The starting design is a nanobody modelled against a polymerase nucleotidyl transferase domain-containing protein from Cyanophyceae. Its CDR2 lies along a target loop and a neighboring strand, while CDR3 reaches across a helix to a cluster of aspartates. Every structure and every verdict on binding here comes from computation, not from experiment.

Target: MNINQLIQEKREEIIMIAAKHGASNLRIFGSVARGEADENSDLDLLIDYDSKKRSPWFPLRLIRELETLLGCKVDIVTEQGLKDRIKERVLQEAMRL

Starting nanobody: QVQLVESGGGLVQPRGSLRLSCAASGFTFSLYILSWYRQAPGKEREMVSTIMKNEGDTNYSDSVKGRFTISRDNAKNTVYLHMNSLKPEDTAVYYCNAYRRGLEPWGQGTQVTVSS

Folding the sequences together gives this model.
């Protein structure tokens, strides 16, 4: 199954899992967002998160649940976590989930 | 080749302080999420604190919040756990962990003992 097709089929589940862990405003960047992904590509997500739902398991439990759901490797970053030199490029290519 | 090596554990009195260090080698440290776990005798290993790639994105368990501080120095490939106001309940082996895209190396652990 194409990774883009899988993400669209699982869109509501991805959002619901993220919300459970306090994450919102999910945006895809990287190879998937650029249309360069294949079956071995990772999913790169840019997120916002609610500091009131923070736990030491954030973001690892979120990552692992998404990897189980999607069958691919997942990487998660926040806007604060983006280095200044790449931030503009990531935000320009990012696609809302 | 991939290594995480913890140090700084020891015996300390209640309300004392310790700084744990975890030195990493064999991987691109700055790309990994770093965590501290602990395991007390007869208990499950539990997560204590996590720091994302950005040193400002930190999370803590409720049991240590306000007392422990996680930090990282990407230039030295080292993650730290500054432990203050230590309690006997903090007695455990403390483990360093790194995670990126399915890769999850672990350290061997360092013993922290807080006298009762």
């Amino acid at each position: 199954m194409n990774i883009n097709q899988l993400i669209q089929e699982k869109r509501e589940e991805i959002i619901m899992i993220a919300a459970k862990h306090g994450a919102s405003n999910l945006r895809i960047f990287g190879s998937v967002a650029r249309g360069e992904a294949d079956e071995n590509s990772d999913l790169d997500l840019l997120i916002d998160y609610d500091s009131k739902k923070r736990s030491p398991w954030f973001p690892l439990r979120l990552i692992r649940e998404l990897e189980t759901l999607l069958g691919c490797k997942v990487d998660i970053v926040t806007e604060q976590g983006l280095k200044d030199r790449i931030k503009e490029r990531v935000l320009q290519e990012a696609m809302r989930l | 080749q991939v290594q995480l090596v913890e140090s700084g554990g020891g015996l300390v009195q209640p309300r004392g302080s310790l700084r744990l260090s975890c030195a990493a080698s064999g991987f691109t440290f700055s790309l990994y999420i770093l965590s501290w776990y602990r395991q007390a005798p007869g208990k499950e290993r539990e997560m204590v604190s996590t720091i994302m790639k950005n040193e400002g994105d930190t999370n803590y368990s409720d049991s240590v919040k306000g007392r422990f501080t996680i930090s990282r120095d990407n230039a030295k490939n080292t993650v730290y756990l500054h432990m203050n106001s230590l309690k006997p309940e903090d007695t455990a082996v403390y483990y360093c962990n790194a995670y990126r895209r399915g890769l999850e190396p672990w350290g061997q652990g360092t013993q922290v003992t807080v006298s009762s």

Numbering runs sequentially along each chain, not by an antibody scheme. Edited residues belong to the binder, and the partners they touch belong to the target. Each trial is compared with the reference, the best design so far, which is initially the starting nanobody.

Trial 1 makes E55G and G56E in CDR2, where neither original residue has a steady contact. The modelled interface deteriorates. The new Glu56 only grazes the target's Gln80, and the binder's Ile33, Thr50 and Asn54 each lose a contact. Moving the glycine may change how the loop bends.

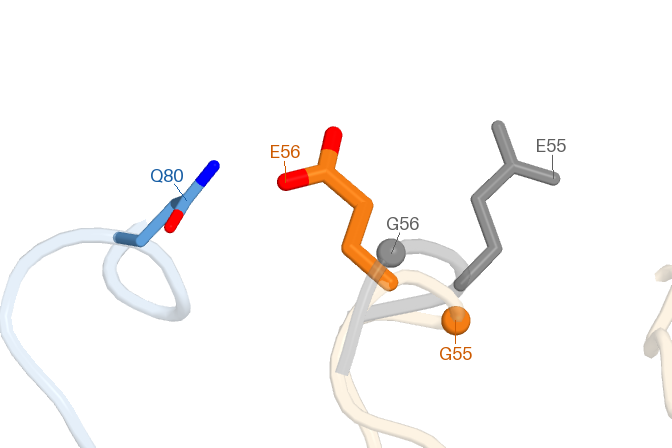
G56E and E55G near the target's Gln80, with old side chains gray, new ones orange and target residues blue. The close-ups each come from a single predicted structure, whose polar contacts are dashed; the description keeps to bonds found in a majority of the models.

Trial 2 combines K53N, N54Y and T58Y in CDR2. Lys53 forms a salt bridge with Asp75 and rests on Val77, Asn54 hydrogen-bonds to the Gln80 backbone, and the Thr58 backbone bonds to the target's Arg54. The result is a poorer predicted binder. Tyr58 keeps the backbone bond, but the salt bridge goes, and Tyr54 lies against Gln80 and Gly81 without hydrogen bonding. The added bulk apparently fails to repay the lost polar contacts.

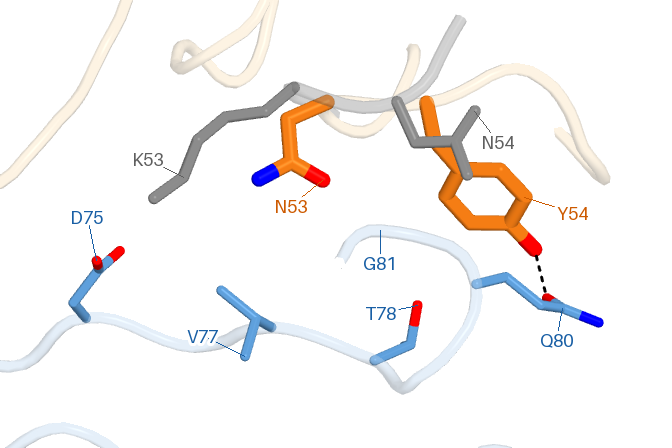
N54Y and K53N with the target's Asp75, Val77, Gln80 and Gly81.

Trial 3 introduces I33V in CDR1 with Y99W and E104H in CDR3. All three positions face the helix: Ile33 touches Pro59 and Leu60, Tyr99 touches Leu60 and Ile63 and hydrogen-bonds to Glu67, and Glu104 pairs with Arg64. The calculation strongly disfavors the set and finds no reliable binding arrangement. Losing a methyl group, a hydroxyl and a negative charge together may loosen the hold on this helix.

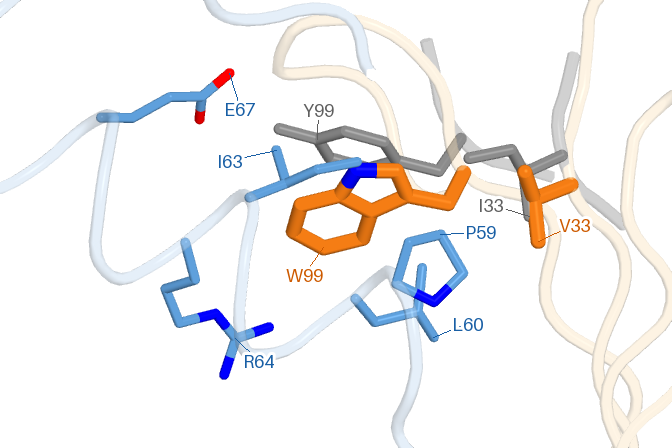
Y99W and I33V with the target's Pro59, Leu60, Ile63 and Glu67.

Trial 4 makes S35L, N54L and N59W. Ser35 in CDR1 brushes Leu60, and Asn54 bonds to the Gln80 backbone. Asn59 in CDR2 nestles against the target loop, hydrogen-bonding to Arg54 and the Phe58 backbone. The edits are predicted to be very harmful, and the binder's placement becomes uncertain. Larger hydrophobic side chains probably cannot reproduce the bonds of the two small amides.

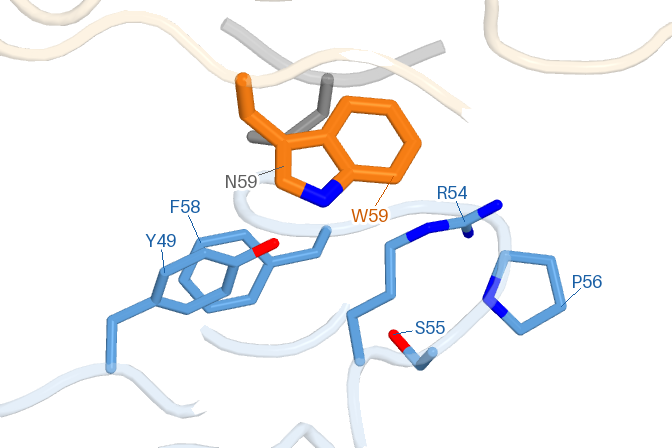
N59W beside the target's Arg54, Ser55, Pro56 and Phe58.

Trial 5 tests K53F, N59L and R101P. Lys53 pairs with Asp75, Asn59 holds the target loop, and Arg101 in CDR3 forms salt bridges with Asp42, Asp44 and Asp75. This is a far poorer predicted binder, with no dependable model of the complex. Removing two positive charges from an acidic surface is a plausible cause, as is losing the Asn59 amide.

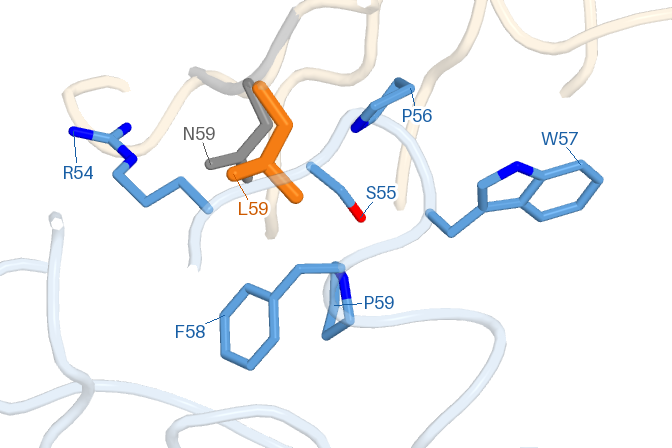
N59L laid onto the earlier design's pose, beside the target loop from Arg54 to Pro59.

Trial 6 places N97W and E104Y in CDR3, where Asn97 lightly touches Leu60 and Glu104 pairs with Arg64. The modelled interface deteriorates sharply, leaving no trustworthy placement. Tyrosine cannot supply the salt bridge, and tryptophan may crowd the helix.

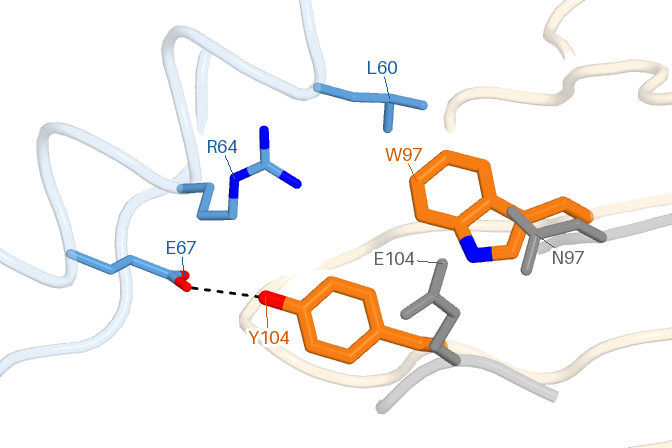
E104Y and N97W near the target's Leu60, Arg64 and Glu67.

Trial 7 makes K53R, E55G and D57I in CDR2. Lys53 pairs with Asp75, Glu55 has no steady partner, and Asp57 hydrogen-bonds to Thr78. The combination is disfavored by the calculation. Arg53 reaches both Asp42 and Asp75, and Ile57 meets Pro59 and Thr78. However, the binder's Thr58 loses its backbone bond and its Lys65 approaches the target's like-charged Arg54, which may outweigh those gains.

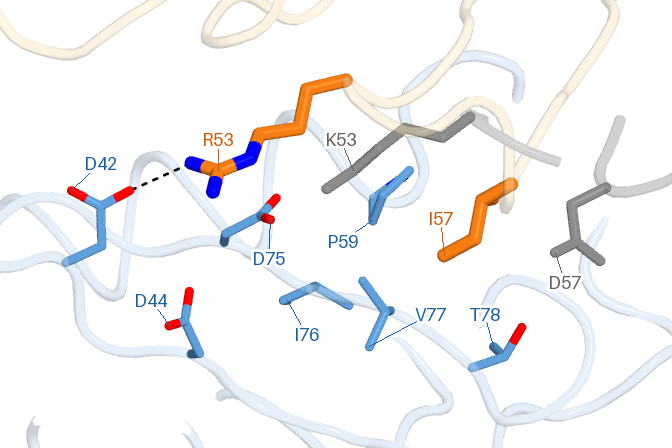
D57I and K53R with the target's Asp42, Pro59, Asp75 and Thr78.

Trial 8 brings together N54D, D57E and R101M, at positions that engage Gln80, Thr78 and the aspartate cluster, respectively. The predicted effect is severely harmful, and no convincing complex emerges. Methionine cannot form the arginine's salt bridges, and a more negative binder probably suits this acidic patch badly.

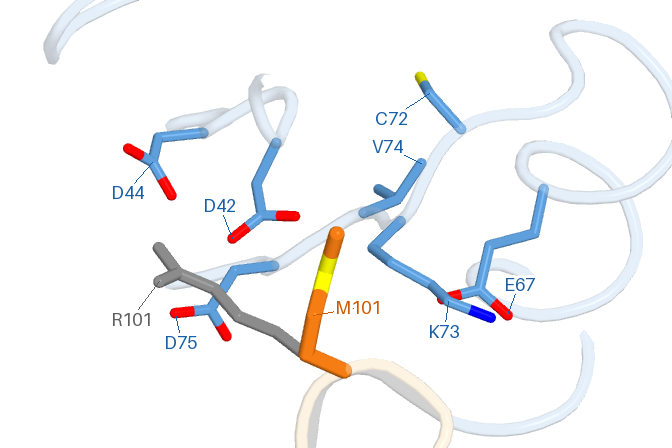
R101M laid onto the earlier design's pose, near the target's Asp42, Asp44, Lys73 and Asp75.

Trial 9 applies N54P, D57W and T58V, at residues that hydrogen-bond to Gln80, Thr78 and the target's Arg54. The variant is a poorer predicted binder. Its Trp57 bonds to Tyr49 and spreads over Phe58, Pro59 and Thr78, yet the hydrogen bonds from binder positions 54 and 58 vanish, as does the one from Asn59 to Arg54. The broader packing seems not to compensate.

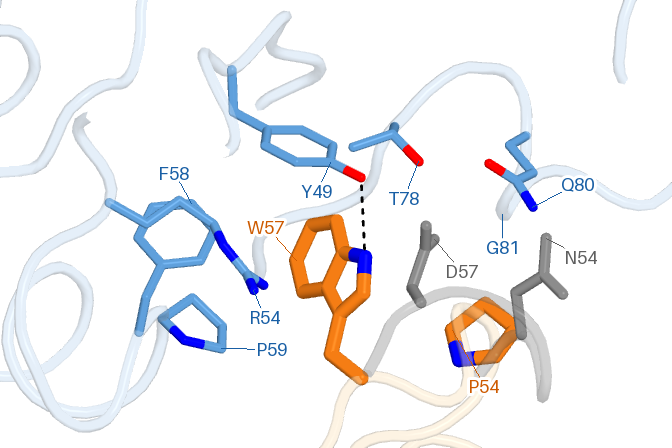
D57W and N54P with the target's Tyr49, Phe58, Pro59, Thr78 and Gly81.

Trial 10 makes K53I, T58M and N97V, replacing residues that pair with Asp75, bond to Arg54 and brush Leu60. The edits are predicted to be harmless but bring no clear gain, so the reference stands. The binder shifts, with Ile53 and Val97 making no steady contact and Met58 keeping the backbone bond. New packing by its Met47, Thr50 and Met52 may offset the missing salt bridge, which appears dispensable.

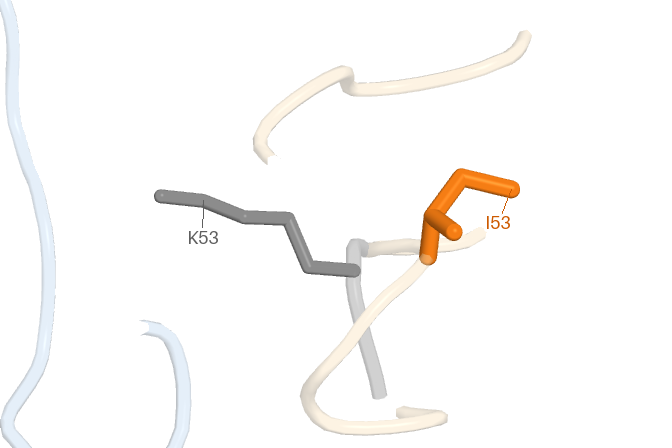
K53I with the old binder laid onto the new pose, and no target residue near enough to draw.

Trial 11 pairs S35G with G102Q in CDR3. Ser35 skims Leu60, and Gly102 skims Glu67 and Lys73. The calculation disfavors the pair. Gly35 loses touch and Gln102 only grazes Glu67, while the binder's Met47 and Thr50 leave Pro56, with Thr50 moving to Phe58 and Pro59. These small changes do not clearly explain the result.

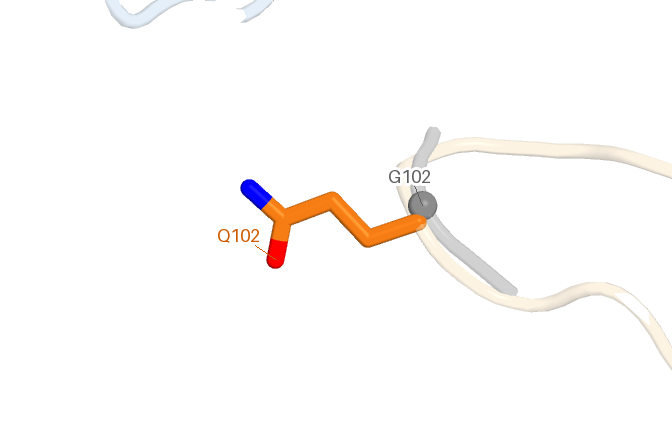
G102Q with the old binder laid onto the new pose, and no target residue within drawing range.

Trial 12 tests D57Q, N97V and R101D. Asp57 bonds to Thr78, Asn97 brushes Leu60, and Arg101 engages the three aspartates. The modelled interface deteriorates. The binder shifts, and Gln57 settles on Val77 and Leu82. Asp101 finds a salt bridge with Lys73 but sits near the like-charged Glu67, probably a poor exchange for the arginine's network.

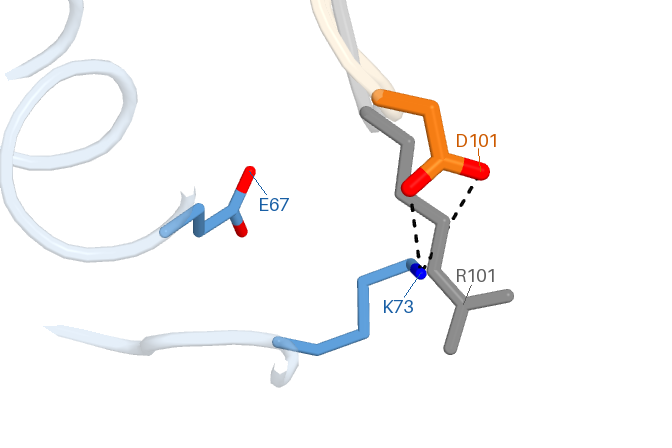
R101D with the old binder laid onto the new pose, near the target's Glu67 and Lys73.

Trial 13 makes D57G, T58S and N59R in the CDR2 stretch that bonds to the target's Thr78, Arg54 and Phe58. A much poorer predicted binder results. In the shifted complex, Gly57 and Ser58 have no steady partners. Arg59 keeps the bond to the Phe58 backbone but lies close to the target's Arg54, so repulsion likely replaces a hydrogen bond.

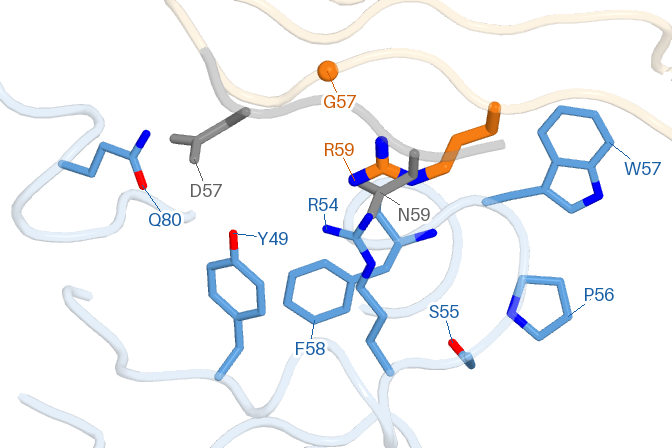
N59R and D57G with the target's Tyr49, Arg54, Trp57 and Phe58.

Trial 14 combines K53Q and G56E. Lys53 pairs with Asp75 and rests on Val77, while Gly56 has no steady contact. The modelled interface improves, and both edits enter the reference. Gln53 hydrogen-bonds to the Ile76 backbone and Glu56 grazes Gln80, while the binder's Met52 and Asn54 gain contacts with Thr78. A neutral amide may seat CDR2 better along the strand. G56E also appeared in the disfavored trial 1, so its worth may depend on its neighbors.

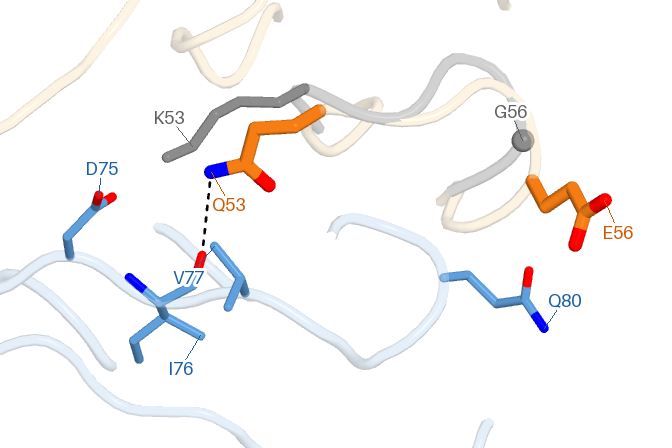
K53Q and G56E with the target's Asp75, Ile76, Val77 and Gln80.

Trial 15 adds L34M in CDR1 with T50S and D57I in CDR2. In the current reference, Leu34 has no steady contact, Thr50 skims Phe58 and Pro59, and Asp57 bonds to Tyr49 and Thr78. The set is predicted to be helpful and is carried forward. Met34 stays out of contact, Ser50 meets the target's Trp57, and Ile57 lies against Tyr49 and Phe58. The binder's Glu56 now bonds to Tyr49 and Thr78, seemingly taking over the aspartate's role. That support was absent in trial 7, which may explain why D57I fares differently here.

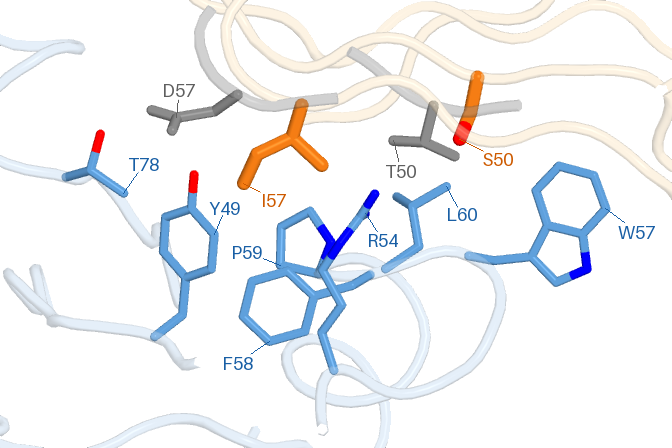
D57I and T50S with the target's Tyr49, Trp57, Phe58 and Thr78.

Trial 16 makes S35T, M52S and E55G. Ser35 brushes Leu60, Met52 rests on Pro59, Ile76 and Val77, and Glu55 has no steady partner. The calculation favors the variant, which becomes the reference. Thr35 still only brushes Leu60, and Ser52 and Gly55 make no steady contact. Elsewhere, the binder's Asn54 gains packing on Gly81 and its Asn59 bonds to the target's Trp57 backbone. Smaller residues may let CDR2 settle, although the contacts alone do not explain the gain, and E55G also accompanied two earlier losses.

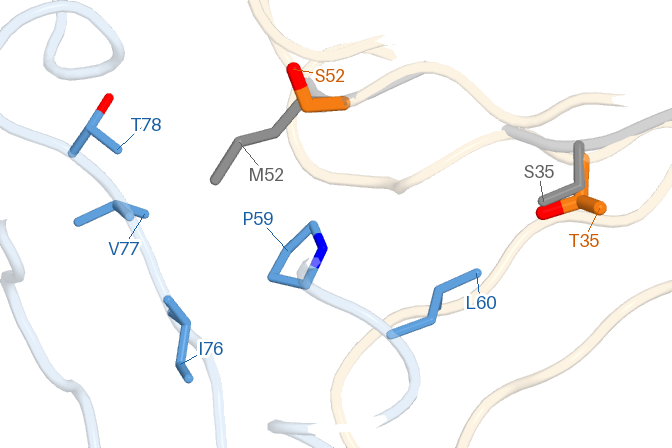
M52S and S35T with the target's Pro59, Leu60, Ile76 and Val77.

The best design overall carries L34M, S35T, T50S, M52S, K53Q, E55G, G56E and D57I. It is a far better predicted binder than the start, with a confidently modelled interface.

Final nanobody: QVQLVESGGGLVQPRGSLRLSCAASGFTFSLYIMTWYRQAPGKEREMVSSISQNGEITNYSDSVKGRFTISRDNAKNTVYLHMNSLKPEDTAVYYCNAYRRGLEPWGQGTQVTVSS

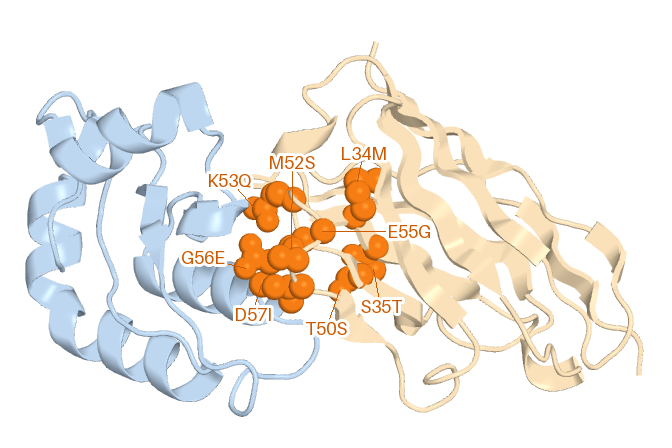
The whole final complex, with the target pale blue, the binder pale orange and the changed side chains as orange spheres.

Because every trial combines edits, the preferences at single positions remain inferences. In CDR3, the predictions favor a positive Arg101 against the target's Asp42, Asp44 and Asp75, with the binder's Arg100 also reaching Asp75 in the final model. On the helix, they favor hydrophobic Ile33 against Pro59 and Leu60, Tyr99 with its hydroxyl for Glu67, and acidic Glu104 opposite Arg64.

In CDR2, they favor neutral amides that bond to the target's backbone: Gln53 to Ile76, Asn54 to Gln80, and Asn59 to Trp57 and Phe58. The binder's Thr58 and Asn59 also hold Arg54. Hydrophobic Ile57 suits Tyr49 and Phe58 when Glu56 supplies hydrogen bonds to Tyr49 and Thr78, and small residues fit at binder positions 50, 52 and 55. The predictions argue against removing the charge of Arg101 or Glu104, replacing Asn54 or Asn59, bringing positive charge near the target's Arg54, and adding bulk at the expense of hydrogen bonds.